# Exploring a nanobody against a MerR family transcriptional regulator

The target is a MerR family transcriptional regulator from unclassified Chloroflexota, possibly just one domain of it.

Target sequence: MSHQGADHAEQPFRGDRRLAKGVTRRAPTDTSLSLDKPIYTISVASEILQTHPRTLMMYEHLALVVPKRTSTNRRRFSQRDIRKLQAIQTLTRQHGVNLNGARYVLRLLRMLADNGVQPPAELRELDVKELDV

Starting nanobody, numbered sequentially along the chain: QVQLQESGGGLVQAGGSLRLSCKASGIIFSEYIMTWYRQAPGKERELVALITTSGITQTVDSVKGRFTISRDNVQNTVYLEMNNLKPEDTAVYYCNAQSPSSIRGYWGQGTQVTVSS

Co-folded model of the target and the binder:
Amino acid sequence: MSHQGADHAEQPFRGDRRLAKGVTRRAPTDTSLSLDKPIYTISVASEILQTHPRTLMMYEHLALVVPKRTSTNRRRFSQRDIRKLQAIQTLTRQHGVNLNGARYVLRLLRMLADNGVQPPAELRELDVKELDV
Amino acid sequence: QVQLQESGGGLVQAGGSLRLSCKASGIIFSEYIMTWYRQAPGKERELVALITTSGITQTVDSVKGRFTISRDNVQNTVYLEMNNLKPEDTAVYYCNAQSPSSIRGYWGQGTQVTVSS
């Protein structure tokens, strides 16, 4: 019954150690990064999403995703950004929803989740709880 | 049980080299993005280098040209080759495994790198 080895799934530090997770004292910290931490360059994000960088730039232009920018104006995508784009791809590629429609479908799914209502069976694979819709 | 075990840290003089390794068990290694982070005392943990499942890499500018990340999917191991080390590279280095298809990620316990003048 494990899926934690992280410090993890996310975990910590400078102190004594032991093998099992959870334990001694601490020094954590931390363990997980925020879903909003800007991490991925456009080329890495394009690989994750199996799409071309120009497509990601188009999504940004349409405000479907707003990645952070470095001081040298380079895009960095967060995990939350990636997951939103994956959800959009599911709607467009598998369900035939156009981009503007995908925006509304995600908002409605989030409203259902916020009210404890199960989505239609065809859309249950989309996990919208952590998305910025 | 997922485990990430870093090794290869130590004390080295400026200009020297080290090679860090992180061996993974309990995951399908080839499906994970592998990242090295580091954290110096009093500072936030920062990305150093990342390698995707297909081998695309990303490195932070301060180590570009000096550090190289690579992976061996047969040995379930990611490496960080660190050359021309500087005192500002002193930190605990952490291995991270992140699945692109889920939010689940895993961290190692870290290995200390200390670069003396």

Every structure and binding outcome described here comes from computational prediction rather than measurement.

## Thr52→His, Ser54→Lys and Tyr106→Trp

What's the predicted binding verdict on these changes?

Result: Unfavorable, with much weaker binding predicted than for the starting design.

In the starting nanobody's CDR2 loop, Thr52 rests against the target's Val44 and Glu47, and both Thr52 and Ser54 hydrogen-bond to Glu47. Tyr106, in CDR3, has no stable contact. The variant cannot be placed reliably, but larger residues may crowd a site suited to small hydroxyl groups.

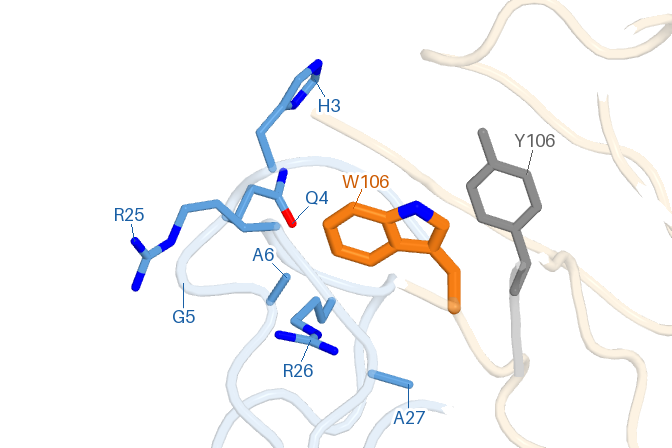
Tyr106→Trp, with the old side chain in gray, the new one in orange, and target residues including His3, Gln4 and Arg25 in blue. Only one of the repeated predictions is pictured each time, with dashes for its possible hydrogen bonds; some don't hold up in repeat predictions, and the text doesn't count them.

## Ile33→Lys, Leu50→His and Thr52→Ala

Would these changes be expected to disrupt binding?

Result: Yes, predicted binding is severely disrupted.

The binder's Ile33, in CDR1, lies against the target's Ile48, while Leu50, in CDR2, meets the target's Tyr40 and Val44. No dependable pose emerges. Polar replacements probably suit this greasy surface poorly, and alanine lacks the hydroxyl that Thr52 offers Glu47.

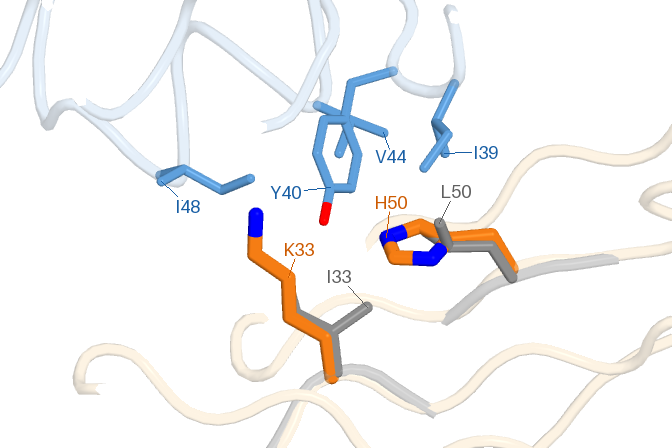
Ile33→Lys and Leu50→His, overlaid on the earlier design's pose, with target Ile39, Tyr40, Val44 and Ile48.

## Ile56→Met, Ser102→Phe and Tyr106→Phe

Claim: this variant is predicted to bind better than the best design so far. Agree or disagree?

Result: Disagree; it comes out about equal, and the starting design stays.

In CDR2, Met56 settles against the target's Ser43, which isoleucine only grazed. CDR3 positions 102 and 106 have no steady partner before or after. As the pose shifts, the binder gains contacts with target Tyr40 and Ile82, but Thr52 loses its packing on Val44 and the binder's Arg104 nears the like-charged Arg83. These effects may cancel.

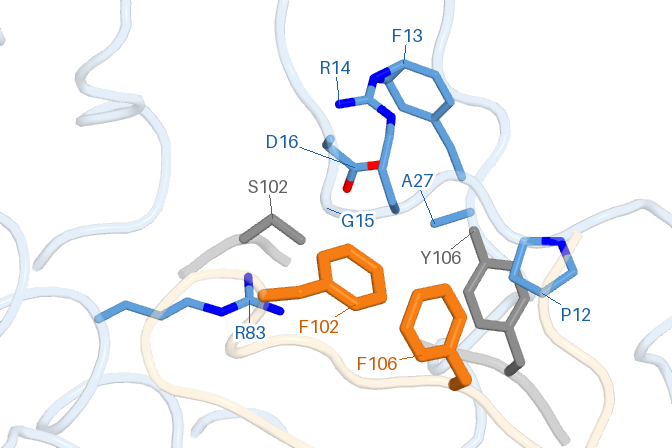
Tyr106→Phe and Ser102→Phe, with target residues including Phe13, Arg14 and Arg83.

## Ser101→Asp and Tyr106→Asn

How does predicted binding respond to this pair?

Result: Indifferent, with no real change predicted and neither change kept.

Neither CDR3 position holds a lasting contact with the target, before or after. The pose moves, but side chains without partners plausibly have little to gain or lose.

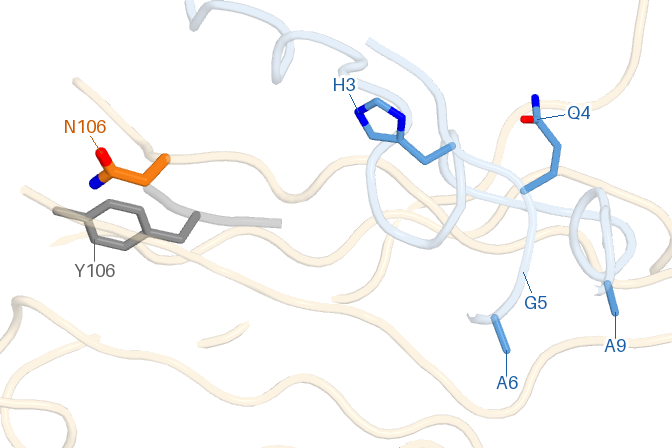
Tyr106→Asn, with target His3, Gln4, Gly5, Ala6 and Ala9.

## Leu50→Ala, Ser102→Ala and Arg104→Lys

Would these changes disrupt binding in the model?

Result: Yes, modelled binding is weaker.

Alanine at 50 no longer reaches the target's Tyr40 and Val44. The pose shifts, and the binder loses hydrogen bonds to Glu47 from Thr52 and the Ser54 backbone. In CDR3, Ala102 and Lys104 merely brush the target's Gln86 and His8, and the binder's Trp107 picks up Pro28. Leucine's bulk probably helps seat CDR2.

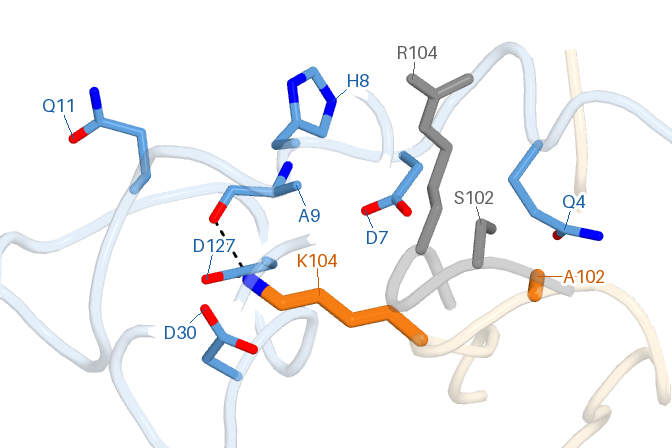
Arg104→Lys and Ser102→Ala, with target residues including Asp7, His8 and Asp30.

## Thr53→Pro and Ile103→Leu

Claim: this pair improves on the best design so far in predicted binding. Agree or disagree?

Result: Agree, it is predicted to bind much better, and both changes are carried forward.

In CDR3, Ile103 lay against the target's Arg83; leucine, which branches farther from the backbone, reaches Ile82 as well. Pro53 only skims Glu47, as threonine did, but may stiffen CDR2. In the adjusted pose, the binder's Ile56 meets Ser43 and its Gln98 hydrogen-bonds to Tyr40. Either change, or both, could be responsible.

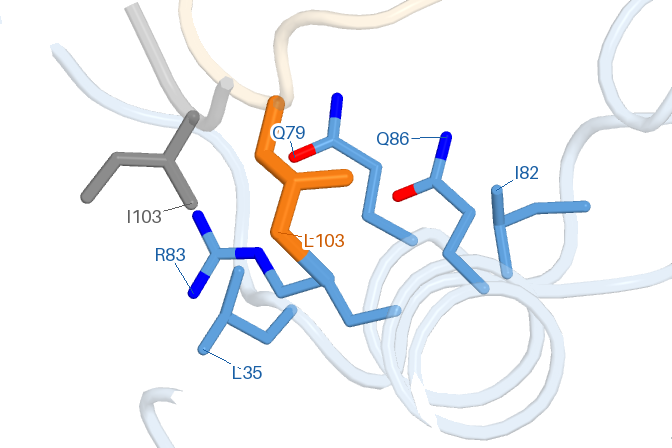
Ile103→Leu, with target Leu35, Gln79, Ile82, Arg83 and Gln86.

## Ile56→Tyr and Tyr106→Phe

What's the computed verdict on these aromatic changes?

Result: Unfavorable, with weaker binding predicted than for the best design so far.

Tyr56 covers the target's Val44 in addition to Ser43, and position 106 still has no steady partner. The pose shifts, and the binder's Gln58 gains contacts with Thr41 and Val44. These added contacts do not explain the decline.

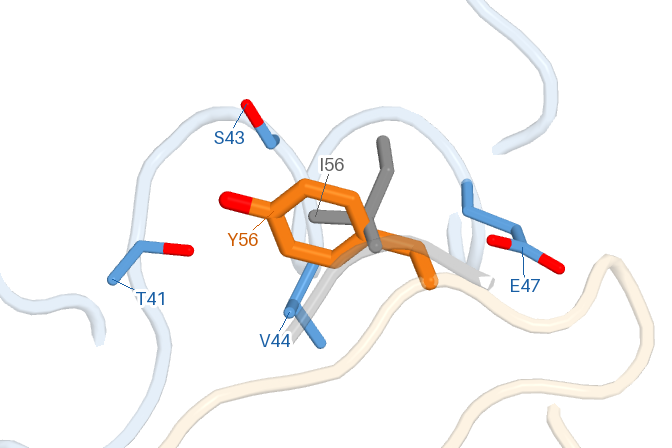
Ile56→Tyr, with target Thr41, Ser43, Val44 and Glu47.

## Ile33→Leu, Ser101→Lys and Gly105→Ser

Is this trio expected to disrupt binding?

Result: No, it enhances predicted binding, and all three changes join the best design so far.

The binder's Leu33 preserves the hydrophobic contact with target Ile48, which its Pro100 now shares in a shifted pose. Ser101 only grazed the target's Gln86, whereas Lys101 hydrogen-bonds to it through the backbone. Position 105 remains without a stable contact. The gain may reflect a better-seated CDR3, though no single change can be credited.

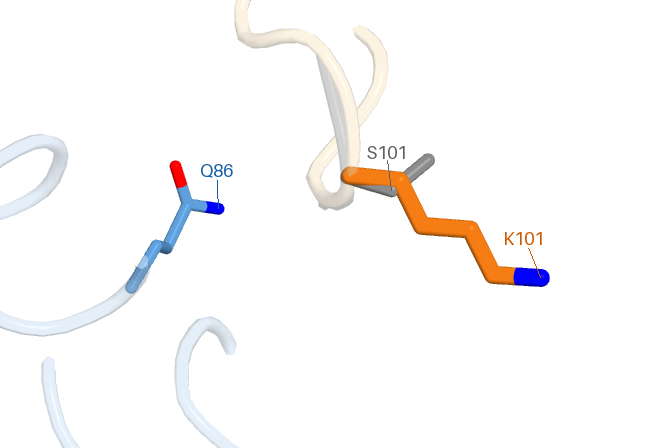
Ser101→Lys, with target Gln86.

## Thr52→Lys, Ser54→Tyr and Leu103→Val

Claim: this variant is a better predicted binder than the best design so far. Agree or disagree?

Result: Disagree; it is predicted to bind much worse.

Lys52 forms a salt bridge with the target's Glu47 but gives up threonine's packing on Val44, and Tyr54 loses serine's hydrogen bonds to Glu47. The shorter Val103 leaves target Ile82 and Arg83 for Gln79 and Gln86. The nanobody adopts a different pose, suggesting that a salt bridge cannot replace the original close fit.

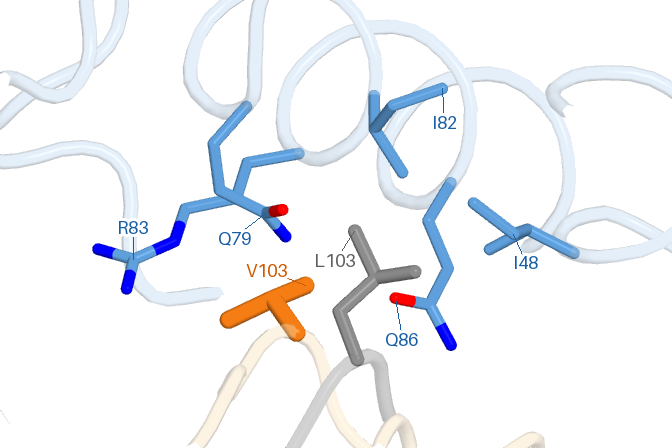
Leu103→Val, with target Ile48, Gln79, Ile82, Arg83 and Gln86.

## Thr52→Asn, Ser54→His and Ile56→His

What do the predictions make of these CDR2 changes?

Result: Unfavorable, with a large drop in predicted binding.

Thr52 and Ser54 again surrender their hydroxyls beside the target's Glu47, while Ile56 had only light contact nearby. Asparagine and histidine can donate hydrogen bonds too, yet no trustworthy pose is found. Size and geometry likely matter here as much as polarity.

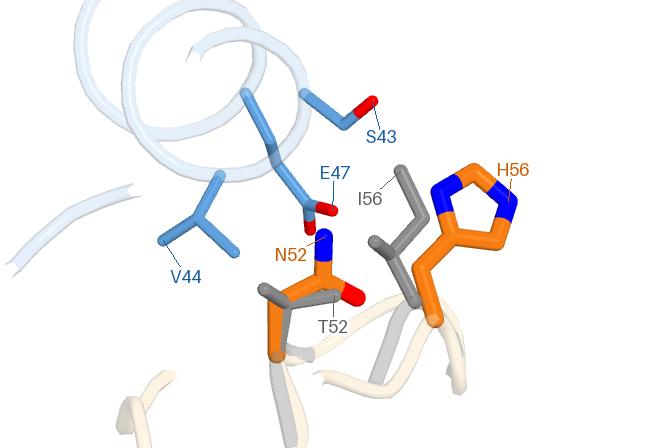
Thr52→Asn and Ile56→His, overlaid on the earlier design's pose, with target Ser43, Val44 and Glu47.

## Leu33→Asp, Lys101→Arg and Leu103→Pro

Would these changes upset the modelled binding?

Result: Yes, predicted binding is badly disrupted.

The variant has no reliable pose. Aspartate would put a charge where the binder's Leu33 meets target Ile48. Proline would shorten position 103's reach toward Ile82 and Arg83 and constrain CDR3. Arginine looks the mildest change, since Lys101 holds the target's Gln86 through its backbone.

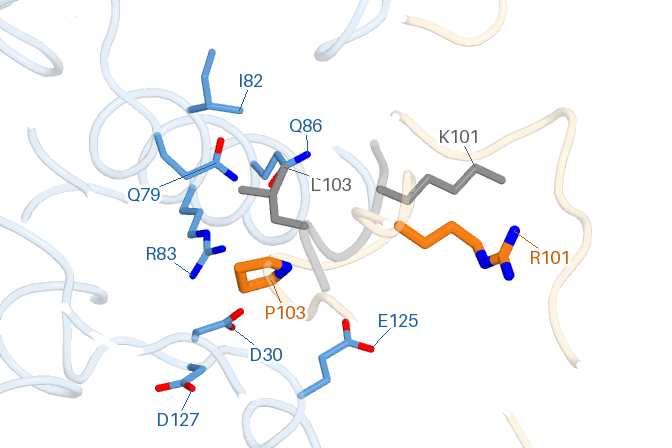
Leu103→Pro and Lys101→Arg, with target residues including Ile82, Arg83 and Gln86.

## Ser54→Asp and Lys101→Gln

Claim: this pair is expected to outperform the best design so far. Agree or disagree?

Result: Disagree; predicted binding is much worse.

Both positions keep their backbone hydrogen bonds in a shifted pose, 54 to the target's Glu47 and 101 to its Gln86. Asp54, however, loses serine's side-chain bond and presses a negative charge against Glu47. That repulsion is the likeliest cause.

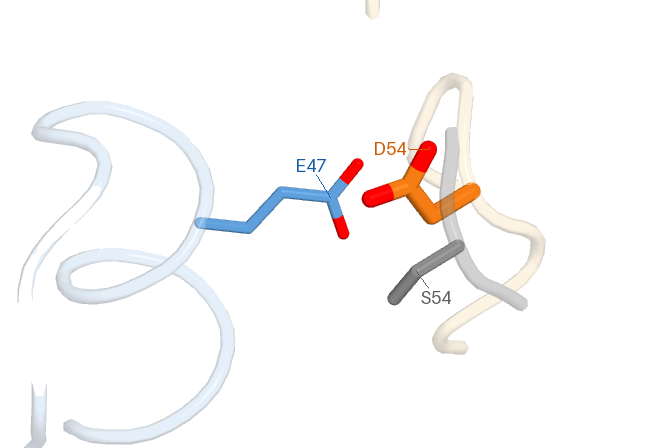
Ser54→Asp, with target Glu47.

## Ser54→Arg and Ser102→Gln

Where does predicted binding land with these changes?

Result: Unfavorable, with weaker binding predicted.

Arg54 lies against the target's Glu47 and keeps the backbone bond, but no salt bridge replaces serine's side-chain hydrogen bond. Position 102 still lacks a partner. The pose shifts and the binder's Leu33 slips off target Ile48. With both charges now tried, position 54 appears to favor a small hydroxyl.

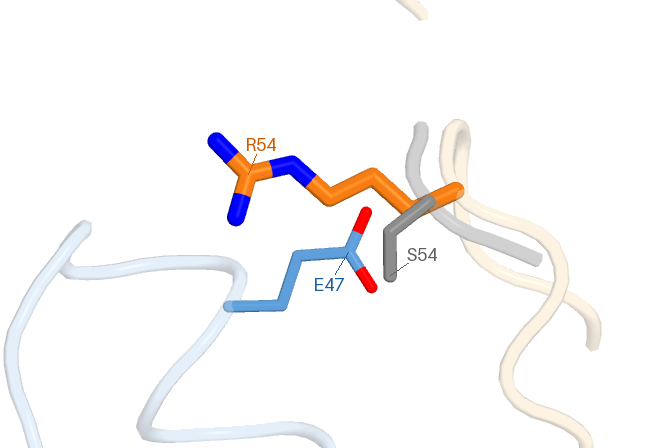
Ser54→Arg, with target Glu47.

## Thr52→Ser, Ser54→Pro and Lys101→Ala

Are these changes predicted to disrupt binding?

Result: Yes, computed binding falls sharply.

No convincing pose emerges, so chemistry is the only guide. Ser52 keeps a hydroxyl but lacks the methyl that may help threonine fit against target Val44. Pro54 has neither a hydroxyl nor a backbone NH to offer Glu47. Ala101 could in principle retain the backbone bond to target Gln86.

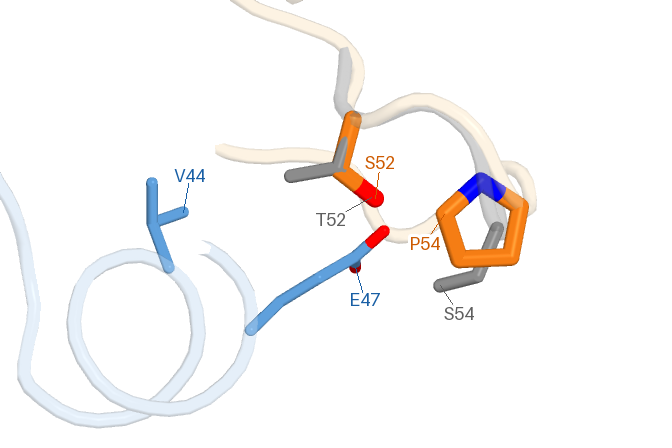
Thr52→Ser and Ser54→Pro, overlaid on the earlier design's pose, with target Val44 and Glu47.

## Leu33→Ile, Leu50→Val and Leu103→Phe

Claim: these hydrophobic swaps beat the best design so far in predicted binding. Agree or disagree?

Result: Disagree; the variant is predicted to bind far worse.

Ile33 still meets the target's Ile48, but Val50 loses Tyr40 and scarcely reaches Val44. Phe103 adds target Gln86 to Ile82 and Arg83, while the pose shifts and the binder's Lys101 loses its backbone bond to Gln86. Too little bulk at 50, and perhaps too much at 103, could explain the drop.

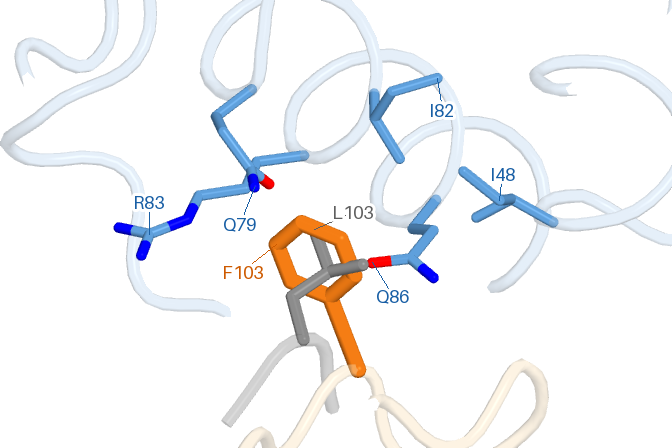
Leu103→Phe, with target Ile48, Gln79, Ile82, Arg83 and Gln86.

## Pro53→Arg, Ile56→Tyr and Ser102→Arg

What's the modelled binding verdict on this trio?

Result: Unfavorable, with much weaker binding predicted.

Arg53 only brushes the target's Glu47 and Gln50, and position 102 stays unengaged. Tyr56 turns light contact into packing on target Ser43 and Val44, with a hydrogen bond to Ser43, and the binder's Gln58 gains Val44 as the pose shifts. The contacts leave the loss unexplained, though removing proline may loosen CDR2, and Tyr56 has now appeared in two weaker variants.

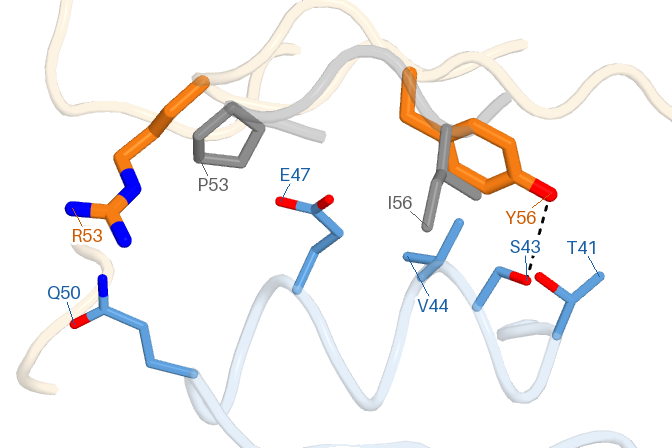
Ile56→Tyr and Pro53→Arg, with target Thr41, Ser43, Val44, Glu47 and Gln50.

## Ile56→Arg, Gln98→Met and Pro100→Thr

Would these changes be expected to disrupt binding?

Result: No, they enhance predicted binding, and all three are kept.

Where isoleucine made glancing contact, Arg56 lies along the target's Ser43 and Val44 and forms a salt bridge with Glu47. In CDR3, Met98 trades a hydrogen bond to target Tyr40 for packing on Ile48, while Thr100 retains only faint contact with Ile48 and Gln86. The shifted pose brings the binder's Leu47 onto Ile39 and lets its Leu103 backbone bond to Gln79. The salt bridge may help because it supplements Thr52 and Ser54, but its share cannot be separated.

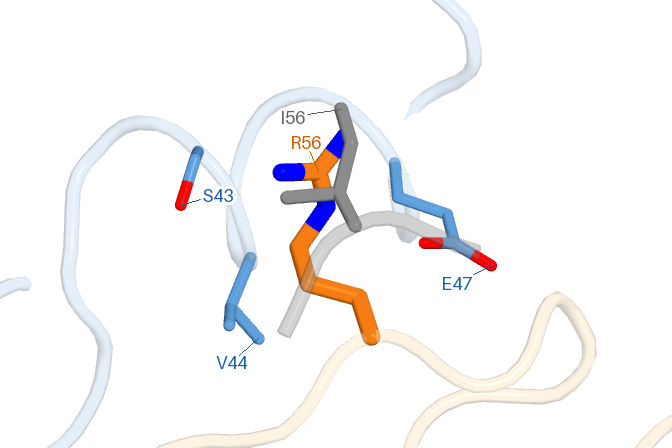
Ile56→Arg, with target Ser43, Val44 and Glu47.

## The best design overall

That last variant is the overall best, with a confidently modelled interface and far better predicted binding than the start. It carries Ile33→Leu, Thr53→Pro, Ile56→Arg, Gln98→Met, Pro100→Thr, Ser101→Lys, Ile103→Leu and Gly105→Ser.

Final sequence: QVQLQESGGGLVQAGGSLRLSCKASGIIFSEYLMTWYRQAPGKERELVALITPSGRTQTVDSVKGRFTISRDNVQNTVYLEMNNLKPEDTAVYYCNAMSTKSLRSYWGQGTQVTVSS

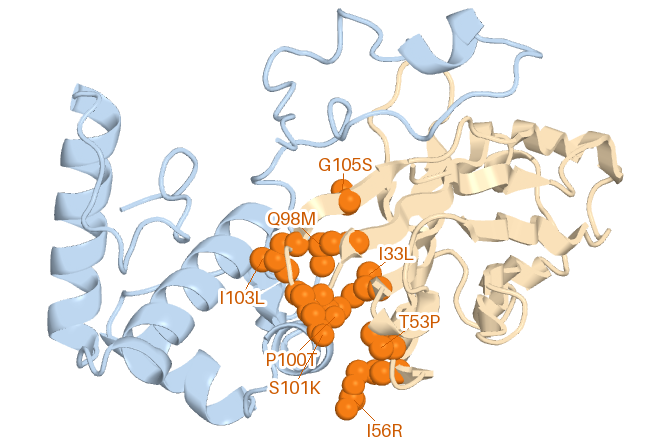
The whole final complex, with the target in pale blue, the binder in pale orange and side chains that differ from the start as orange spheres.

## What this target wants from a binder

The predictions favor small hydroxyl side chains at the target's Glu47, supplied by the binder's Thr52 and Ser54. Every variant altering either fares worse, although each carries other changes too. Nearby, the best design has proline at 53, arginine at 56 for a salt bridge, and Gln58 hydrogen-bonding to target Ile39 and Thr41.

They also favor medium-sized hydrophobic residues. The binder's Leu50 covers target Tyr40 and Val44, its Leu33 and Met98 cover Ile48, and its Leu103 covers Ile82 and Arg83, with CDR3 backbone bonds to Gln79 and Gln86.

Around the edges, framework Tyr37 and Trp107 rest on the target's Leu33, while the binder's Glu44, Arg45 and Ser105 make polar contacts with target Lys37, Ser32 and Asp30, respectively. Binder positions 102 and 106 seem to offer little.

The predictions argue against bulky or charged residues at binder positions 52 and 54, especially an acid beside Glu47. They likewise disfavor charge at 33, a smaller or polar residue at 50, tyrosine at 56, and valine, proline or phenylalanine in place of Leu103.